# Variants of an antibody Fv against an ACT domain-containing protein

Target, an ACT domain-containing protein: MPGIKNLTRLLKEMNPIVAKEEYVFCTLAENEIDWLKLKPLMIFKEKEGLTLILEKKVAEANSLAYSGVWSWITLAVHSDLEAVGFLAKITNQLAAAGISVNVVSAYYHDHLFVPAHLITKAKQILEELSKS

Starting Fv, numbered sequentially along each chain: VH: QVQLVQSGAEVKKPGASVKVSCKASGYTFTDFFIHWVRQAPGQGLEWMGYINPADSETKYNEKFKGKATMTSDTSASTAYMELSSLRSDDTAVYYCARDLMRRSPTLAYWGQGTTVTVSS VL: DIVMTQSPSTLSASVGDRVTITCKASQSVPRPLAWYQQKPGKAPKLLISDADKLQSGVPSRFSGSGSGTEFTLTISSLQPDDFATYFCQQYRSIPFTFGQGTKLEIK

A model of the two together, with the target as the first chain:
């Protein structure tokens, strides 16, 4: 299904969905453990090692260090990877409210990770942005 | 500028309790973990645990479970560590420290330390 | 627990010397390894994170290297201000254990 490029329509149809679980960022060496068995939500290969987004409980069960606890928001609208301004508008509004965000622009959806203790405020900001 | 200011030195008798405070400023208190680190006289550093001020969740080094209780007061931007049933080998300097970044538990910012002396 | 073992425990050196302090981990710690400097009566100061990332404001004569189980802190040309105790710490897994320390003394 082709992605939407129109900014006004993307904002209006954003439909943020908050996952129930809490997530953390971990780092591992590429061959340190069988990281595939951790079923990471995201993997990013950096020069320093692999960055993983894991459920907090999975990181704890494997004694993996983390700092900070995050909530996962899926923007259920299908955005085009070439869409201009969608993520910029969202991240600017969250930053204005003092909310840190990590963004994953995936194949079907854009995803946000915000501090878990700010999830209610973050969702409210996104909902207000959808109405404007 | 990030700053952690700890309460002053304490002298206690065995069996007593002590509560050390760590007042944070220069950042949003609930955004970072506060760690506690112990250093006995002439000894190295021991990581005691941390608290997440956002939800009051704690993780303790098993060595200090039952000895230390970590709490925080978000309205005062202050973390606390209480040591119970003090013994002479609890004599040490106790530091609070904050993470470098929200994803890395590296201890970049340190309080000045609080000396707790336990003597009869 | 991951045990961090530093060597040497005490190091005597002169101003201008190149010194190296080694930290060994009992289990693999790929990169979550920090180095701290502590002077008497003061809190530790973070020098290096992630094995080799020099912290802002730390002189470039300090460097870190290593991965896995063996790490080094190097001071390329020792200055008077560098006489202190140095600790490594792993933060790969809880508990975040420190090495026992290396005291760097003037010869």
């Amino acid at each position: 299904m082709p992605g939407i490029k129109n900014l006004t329509r993307l904002l209006k149809e954003m439909n943020p969905i908050v996952a129930k679980e809490e997530y953390v960022f971990c780092t591992l060496a590429e061959n340190e453990i069988d990281w595939l068995k951790l079923k990471p939500l995201m993997i990013f290969k950096e020069k320093e090692g692999l960055t993983l987004i894991l459920e907090k409980k999975v990181a704890e069960a494997n004694s993996l260090a983390y700092s900070g606890v995050w909530s996962w928001i899926t923007l259920a609208v299908h955005s085009d990877l070439e869409a201009v301004g969608f993520l910029a508008k969202i991240t600017n509004q969250l930053a204005a409210a003092g909310i840190s965000v990590n963004v994953v622009s995936a194949y079907y959806h854009d995803h946000l990770f915000v501090p878990a203790h700010l999830i209610t405020k973050a969702k409210q900001i996104l909902e207000e942005l959808s109405k404007s | 500028q990030v700053q952690l200011v700890q309460s002053g030195a304490e002298v206690k008798k065995p069996g007593a309790s002590v509560k050390v405070s760590c007042k944070a400023s220069g950042y949003t208190f609930t955004d970072f973990f506060i760690h506690w680190v112990r250093q006995a006289p002439g000894q190295g550093l021991e990581w005691m645990g941390y608290i997440n001020p956002a939800d009051s969740e704690t993780k303790y080094n098993e060595k200090f479970k039952g000895k230390a209780t970590m709490t925080s007061d978000t309205s005062a931007s202050t973390a606390y560590m209480e040591l119970s049933s003090l013994r002479s080998d609890d004599t040490a300097v106790y530091y609070c420290a904050r993470d470098l970044m929200r994803r890395s538990p590296t201890l970049a910012y340190w309080g000045q330390g609080t000396t707790v002396t336990v003597s009869s | 627990d991951i045990v961090m073992t530093q060597s040497p425990s005490t190091l005597s050196a002169s101003v201008g010397d190149r010194v190296t302090i080694t930290c060994k981990a009992s289990q693999s710690v790929p990169r979550p390894l920090a180095w701290y400097q502590q002077k008497p009566g003061k809190a530790p100061k973070l020098l290096i994170s992630d094995a080799d990332k020099l912290q802002s404001g730390v002189p470039s004569r300090f460097s870190g290297s290593g991965s896995g189980t063996e790490f080094t802190l190097t001071i390329s040309s020792l200055q008077p201000d560098d006489f202190a105790t140095y600790f490594c710490q792993q933060y790969r897994s809880i508990p975040f254990t420190f090495g026992q320390g290396t005291k760097l003394e003037i010869k």

All structures and binding effects here are model predictions, and experiments might show otherwise.

## Round 1: Light-chain R31K

On a first look, light-chain R31K seemed to hurt predicted binding. The CDR-L1 arginine had rested against target E48, whereas the lysine variant could not be placed reliably on the target. Lysine preserved the charge, so arginine's reach or flat guanidinium group may have mattered. The starting design remained the parent sequence, the best so far and the basis for comparison.

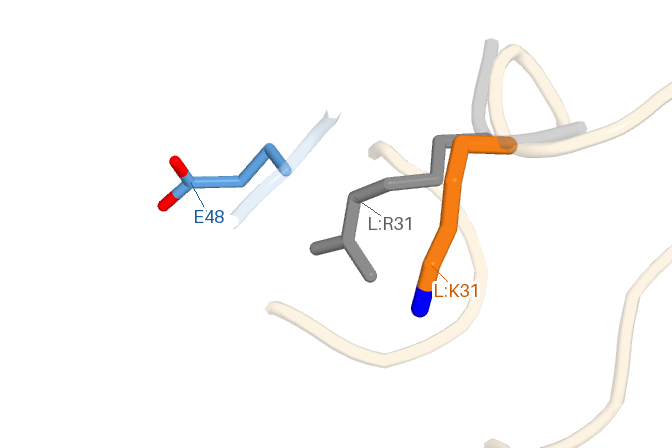
Light-chain R31K, with the old side chain in gray, the new one in orange and target E48 in blue. Each close-up shows one of several predicted models, with close polar atoms joined by dashes; only those that persist from model to model count as bonds in the text.

## Round 2: Heavy-chain Y50N and R102G

The variant with heavy-chain Y50N and R102G was predicted to bind less strongly. Heavy-chain Y50 had only grazed target Y66, but R102 in CDR-H3 had lain against target W70 and hydrogen-bonded to target S100 and, backbone to backbone, G68. The variant's binding geometry was uncertain. Glycine may have removed packing and loosened the loop, although the swaps were not tested separately. Both were dropped.

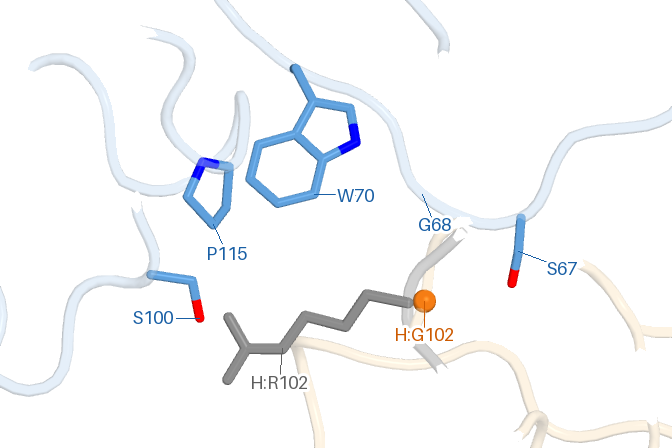
Heavy-chain R102G with target S67, G68, W70, S100 and P115.

## Round 3: Heavy-chain T30L

For heavy-chain T30L, the computed verdict was a gain. Threonine at this CDR-H1 position had scarcely reached target H117. Leucine packed against that histidine and hydrogen-bonded to it through the backbone, suggesting that a longer nonpolar side chain helped seat the loop on the ring. The swap entered the parent sequence.

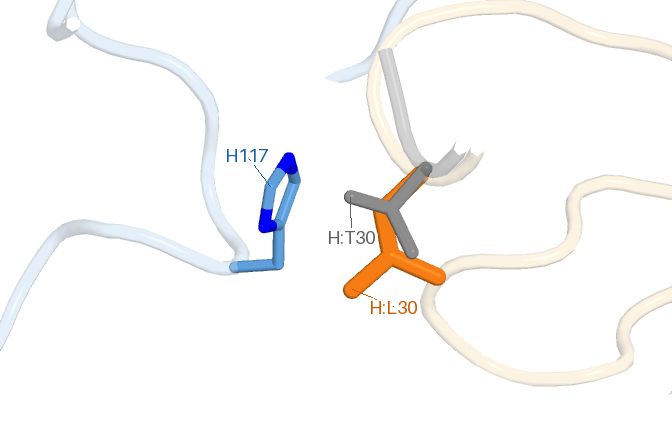
Heavy-chain T30L with target H117.

## Round 4: Heavy-chain L30V and light-chain S93D

With heavy-chain L30V and light-chain S93D, the modelled interaction lost much of its strength against the parent sequence. No dependable complex emerged. The shorter, branched valine may have lost leucine's hold on target H117, while aspartate put a charge, costly to bury, where the CDR-L3 serine had met target S63. Either could have been responsible, and neither was kept.

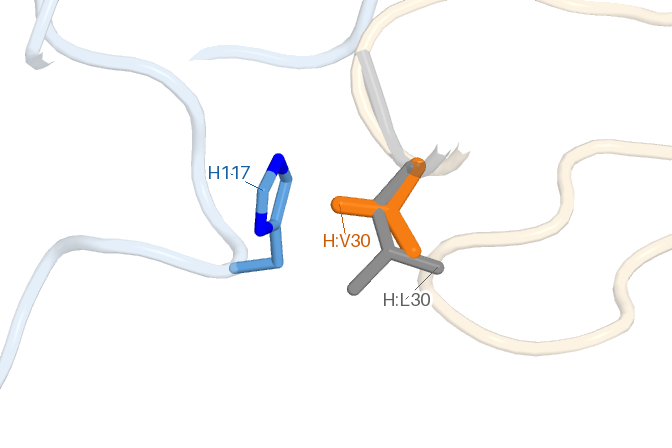
Heavy-chain L30V, overlaid on the parent's pose, with target H117.

## Round 5: Heavy-chain D55G and light-chain Y91H

According to the model, heavy-chain D55G with light-chain Y91H probably did not alter affinity. The CDR-H2 aspartate had only brushed target K56, and glycine made no lasting contact. In CDR-L3, histidine touched target A65 as lightly as tyrosine had. Heavy-chain R102 gained packing against target P115 without evident net benefit, and the parent sequence stood.

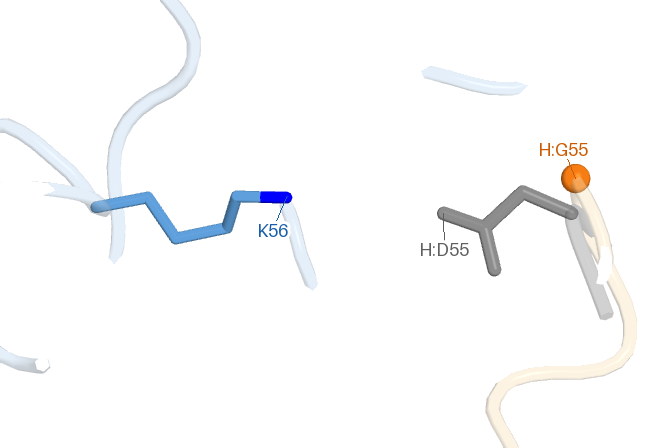
Heavy-chain D55G with target K56.

## Round 6: Heavy-chain R103Q

Heavy-chain R103Q left predicted binding essentially unchanged. This CDR-H3 arginine had packed against target F25 and hydrogen-bonded to target N102 and the S67 backbone, whereas glutamine merely skimmed F25 and S67. Heavy-chain R102 again picked up target P115, perhaps in compensation, but the contacts did not fully explain the tolerance. The swap was not retained.

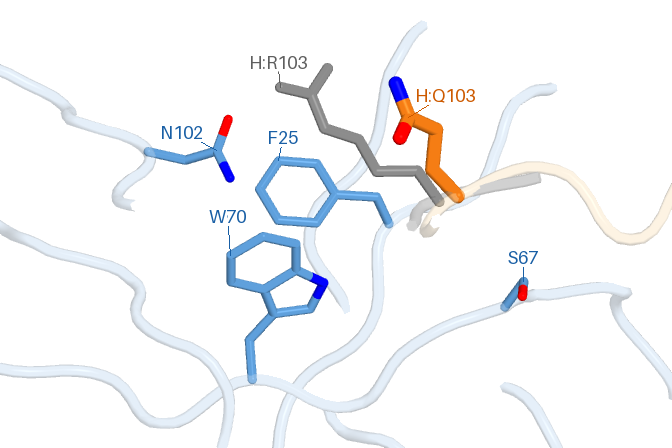
Heavy-chain R103Q with target F25, S67, W70 and N102.

## Round 7: Light-chain P30I and S93L

Light-chain P30I with S93L seemed neutral for predicted binding. In CDR-L1, proline had contacted target A29 and E32, and isoleucine contacted L28 and A29. Light-chain position 93 shifted from target S63 to L64, a nonpolar match for leucine. New backbone hydrogen bonds joined heavy-chain M101 to target S67 and light-chain I94 to target S63. These contacts brought no net advantage, and the pair was set aside.

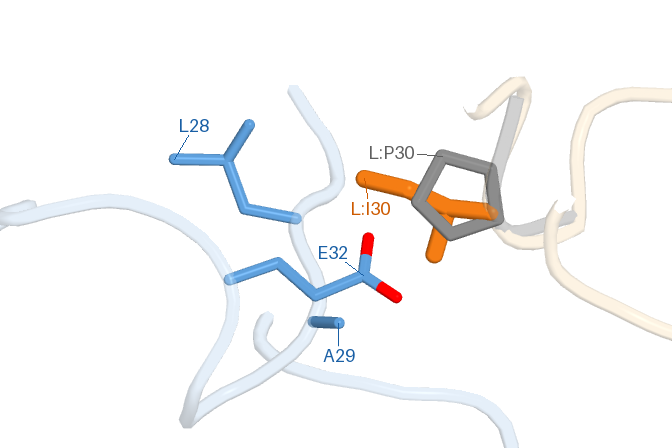
Light-chain P30I with target L28, A29 and E32.

## Round 8: Light-chain Y91N and S93L

The variant with light-chain Y91N and S93L was predicted to bind more strongly. Leucine again traded target S63 for L64, and the backbone bonds from heavy-chain M101 and light-chain I94 returned. Asparagine, like tyrosine, made only marginal contact with target A65.

The contrast with round 7 allowed more than one reading: P30I may have cancelled a benefit of leucine, or Y91N may have helped indirectly through loop shape. Both Y91N and S93L joined the parent sequence.

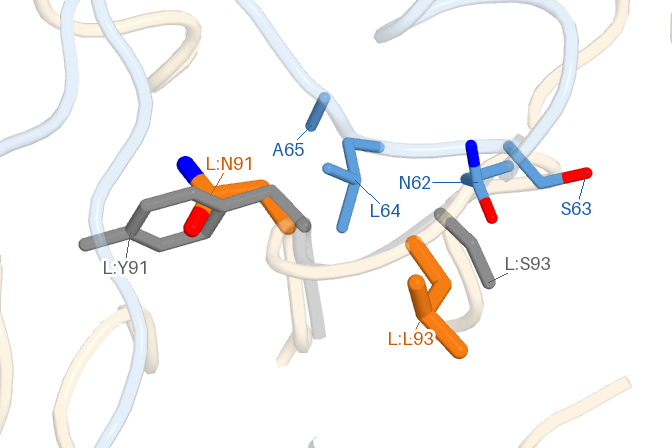
Light-chain S93L and Y91N with target N62, S63, L64 and A65.

## Round 9: Heavy-chain K59R and S104N

The computed verdict on heavy-chain K59R with S104N was a gain. In CDR-H2, arginine kept lysine's packing against the acidic target E60 and added a hydrogen bond to the target L64 backbone, plausibly through its longer reach. In CDR-H3, asparagine grazed target S67 as serine had, while neighbouring heavy-chain R103 settled against target W70. Both swaps were carried forward, their separate contributions unknown.

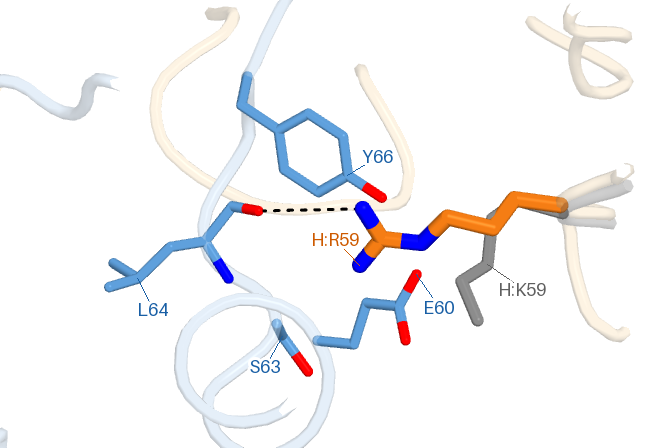
Heavy-chain K59R with target E60, S63, L64 and Y66.

## Round 10: Heavy-chain R102N and light-chain S28N

With heavy-chain R102N and light-chain S28N, the modelled interaction kept about the strength of the parent sequence. Heavy-chain position 102 exchanged its backbone bond with target G68 for packing against W70. In CDR-L1, serine's hydrogen bond to target E32 gave way to a faint contact, and heavy-chain R59 lost its bond to target L64. The new packing may have offset these losses, or the bonds may have been worth little. Neither swap was adopted.

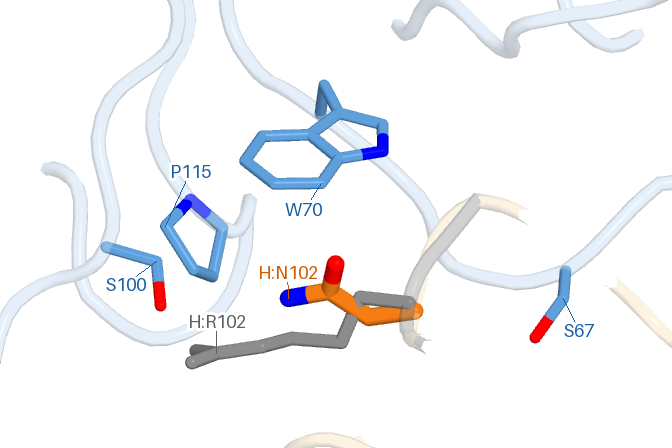
Heavy-chain R102N with target S67, W70, S100 and P115.

## Round 11: Heavy-chain F33R and R102Y

Per the model, heavy-chain F33R with R102Y probably lowered affinity sharply. The CDR-H1 phenylalanine had covered target Y66, S67, G68 and V69, and the variant found no convincing placement. A flexible, charged arginine was probably a poor substitute for that ring, though a bulky tyrosine could also have disturbed CDR-H3's backbone pairing with target G68. Both swaps were discarded.

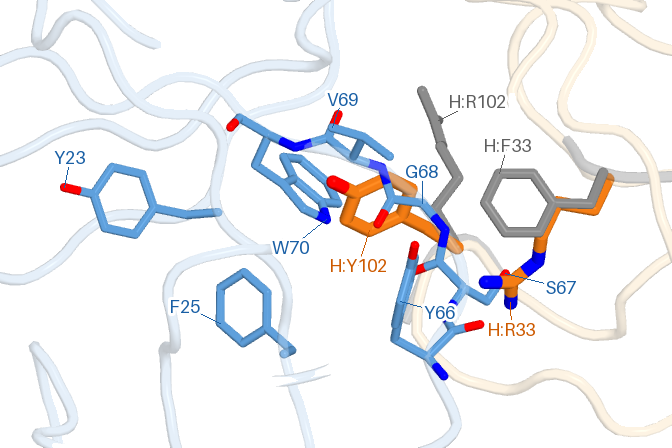
Heavy-chain R102Y and F33R, overlaid on the parent's pose, with target Y23, F25 and Y66 through W70.

## Round 12: Heavy-chain D31E and P105G

Heavy-chain D31E with P105G appeared to hurt predicted binding severely. The CDR-H1 aspartate had hydrogen-bonded to target H117, and the CDR-H3 proline had sat against target Y66 and S67. The new complex was too uncertain to interpret. Glutamate's extra length might have spoiled the bond, or glycine might have cost both packing and rigidity. The parent sequence was retained.

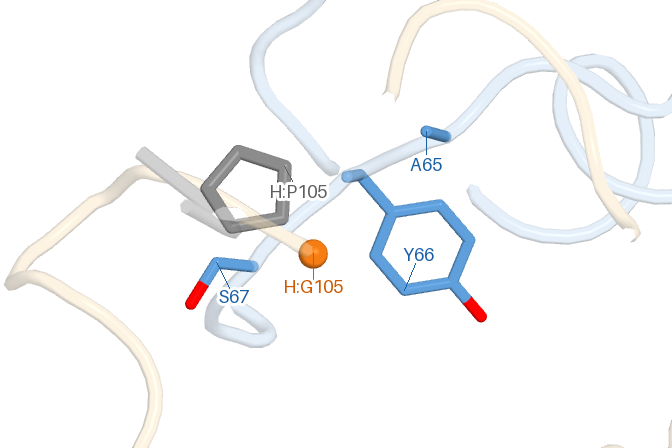
Heavy-chain P105G, overlaid on the parent's pose, with target A65, Y66 and S67.

## Round 13: Heavy-chain D99A and R102L

Heavy-chain D99A with R102L strengthened predicted binding. Within CDR-H3, alanine gave up aspartate's hydrogen bond and close packing with target S67. Leucine kept the backbone pairing with target G68, added a backbone bond to S67 and lay against W70. Heavy-chain P105 also reached target A65.

In exchange, heavy-chain F33 lost its packing with target G68, R59 its bond to target L64, and R103 its packing with target W70. Leucine may have suited the tryptophan ring, and removing aspartate may have eased the cost of burying a charge. The swaps were adopted together, with neither isolated as the cause.

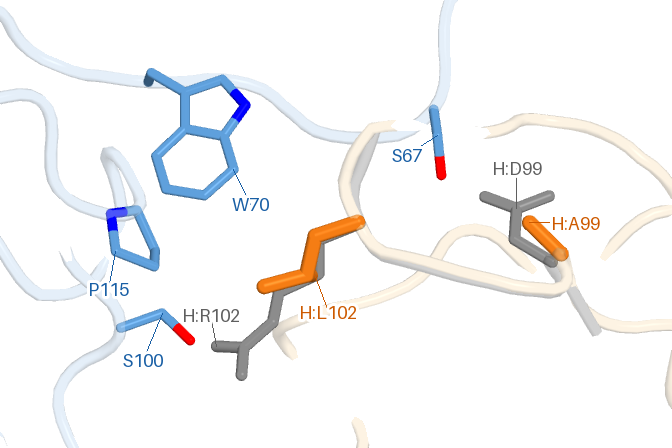
Heavy-chain R102L and D99A with target S67, W70, S100 and P115.

## Round 14: Heavy-chain N52L and R59S

The variant with heavy-chain N52L and R59S was predicted to bind far less strongly. In CDR-H2, asparagine had lightly touched target V69 and arginine had rested against target E60. No trustworthy arrangement was found for the variant. Serine probably lacked the reach and charge to engage E60, while leucine may have crowded the loop. Neither swap was kept.

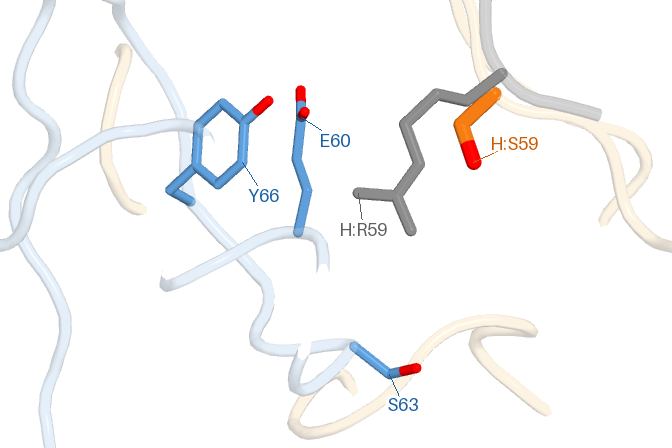
Heavy-chain R59S, overlaid on the parent's pose, with target E60, S63 and Y66.

## The final design and what the target favors

The best design came from round 13 and was predicted to bind far better than the start, with a confidently modelled interface. It carried heavy-chain T30L, K59R, D99A, R102L and S104N, and light-chain Y91N and S93L.

Final Fv: VH: QVQLVQSGAEVKKPGASVKVSCKASGYTFLDFFIHWVRQAPGQGLEWMGYINPADSETRYNEKFKGKATMTSDTSASTAYMELSSLRSDDTAVYYCARALMLRNPTLAYWGQGTTVTVSS VL: DIVMTQSPSTLSASVGDRVTITCKASQSVPRPLAWYQQKPGKAPKLLISDADKLQSGVPSRFSGSGSGTEFTLTISSLQPDDFATYFCQQNRLIPFTFGQGTKLEIK

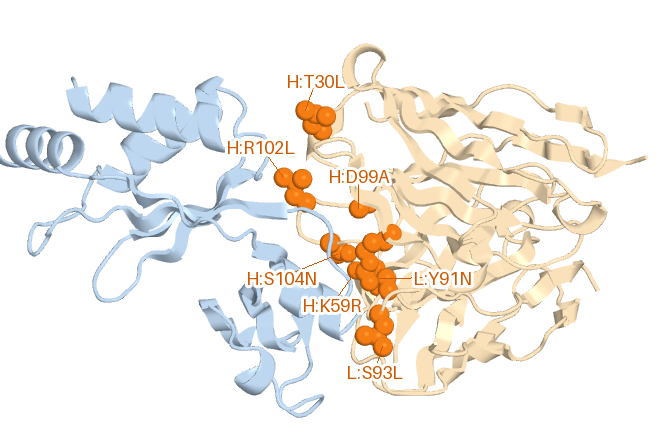
The final complex, with the target in pale blue, the binder in pale orange and side chains that differ from the start as orange spheres.

The predictions favored nonpolar side chains along the target stretch from S63 to W70: heavy-chain F33, L102 and P105, and light-chain L93, I94 and F96. Backbone hydrogen bonds from CDR-H3 and CDR-L3 accompanied this packing. At target H117, they favored leucine at heavy-chain 30, the only gain traced to a single swap, beside the hydrogen-bonding heavy-chain D31.

Acidic target residues were met by long, basic side chains: heavy-chain R59 at E60, light-chain R92 at E32, and light-chain R31 and K53 at E48. Heavy-chain 55 and 103 tolerated the swaps tried.

The predictions disfavored lysine at light-chain 31. On the less certain evidence of paired swaps, they also argued against glycine at heavy-chain 102 or 105, shorter side chains at heavy-chain 30 or 59, and new charges at heavy-chain 33 or light-chain 93.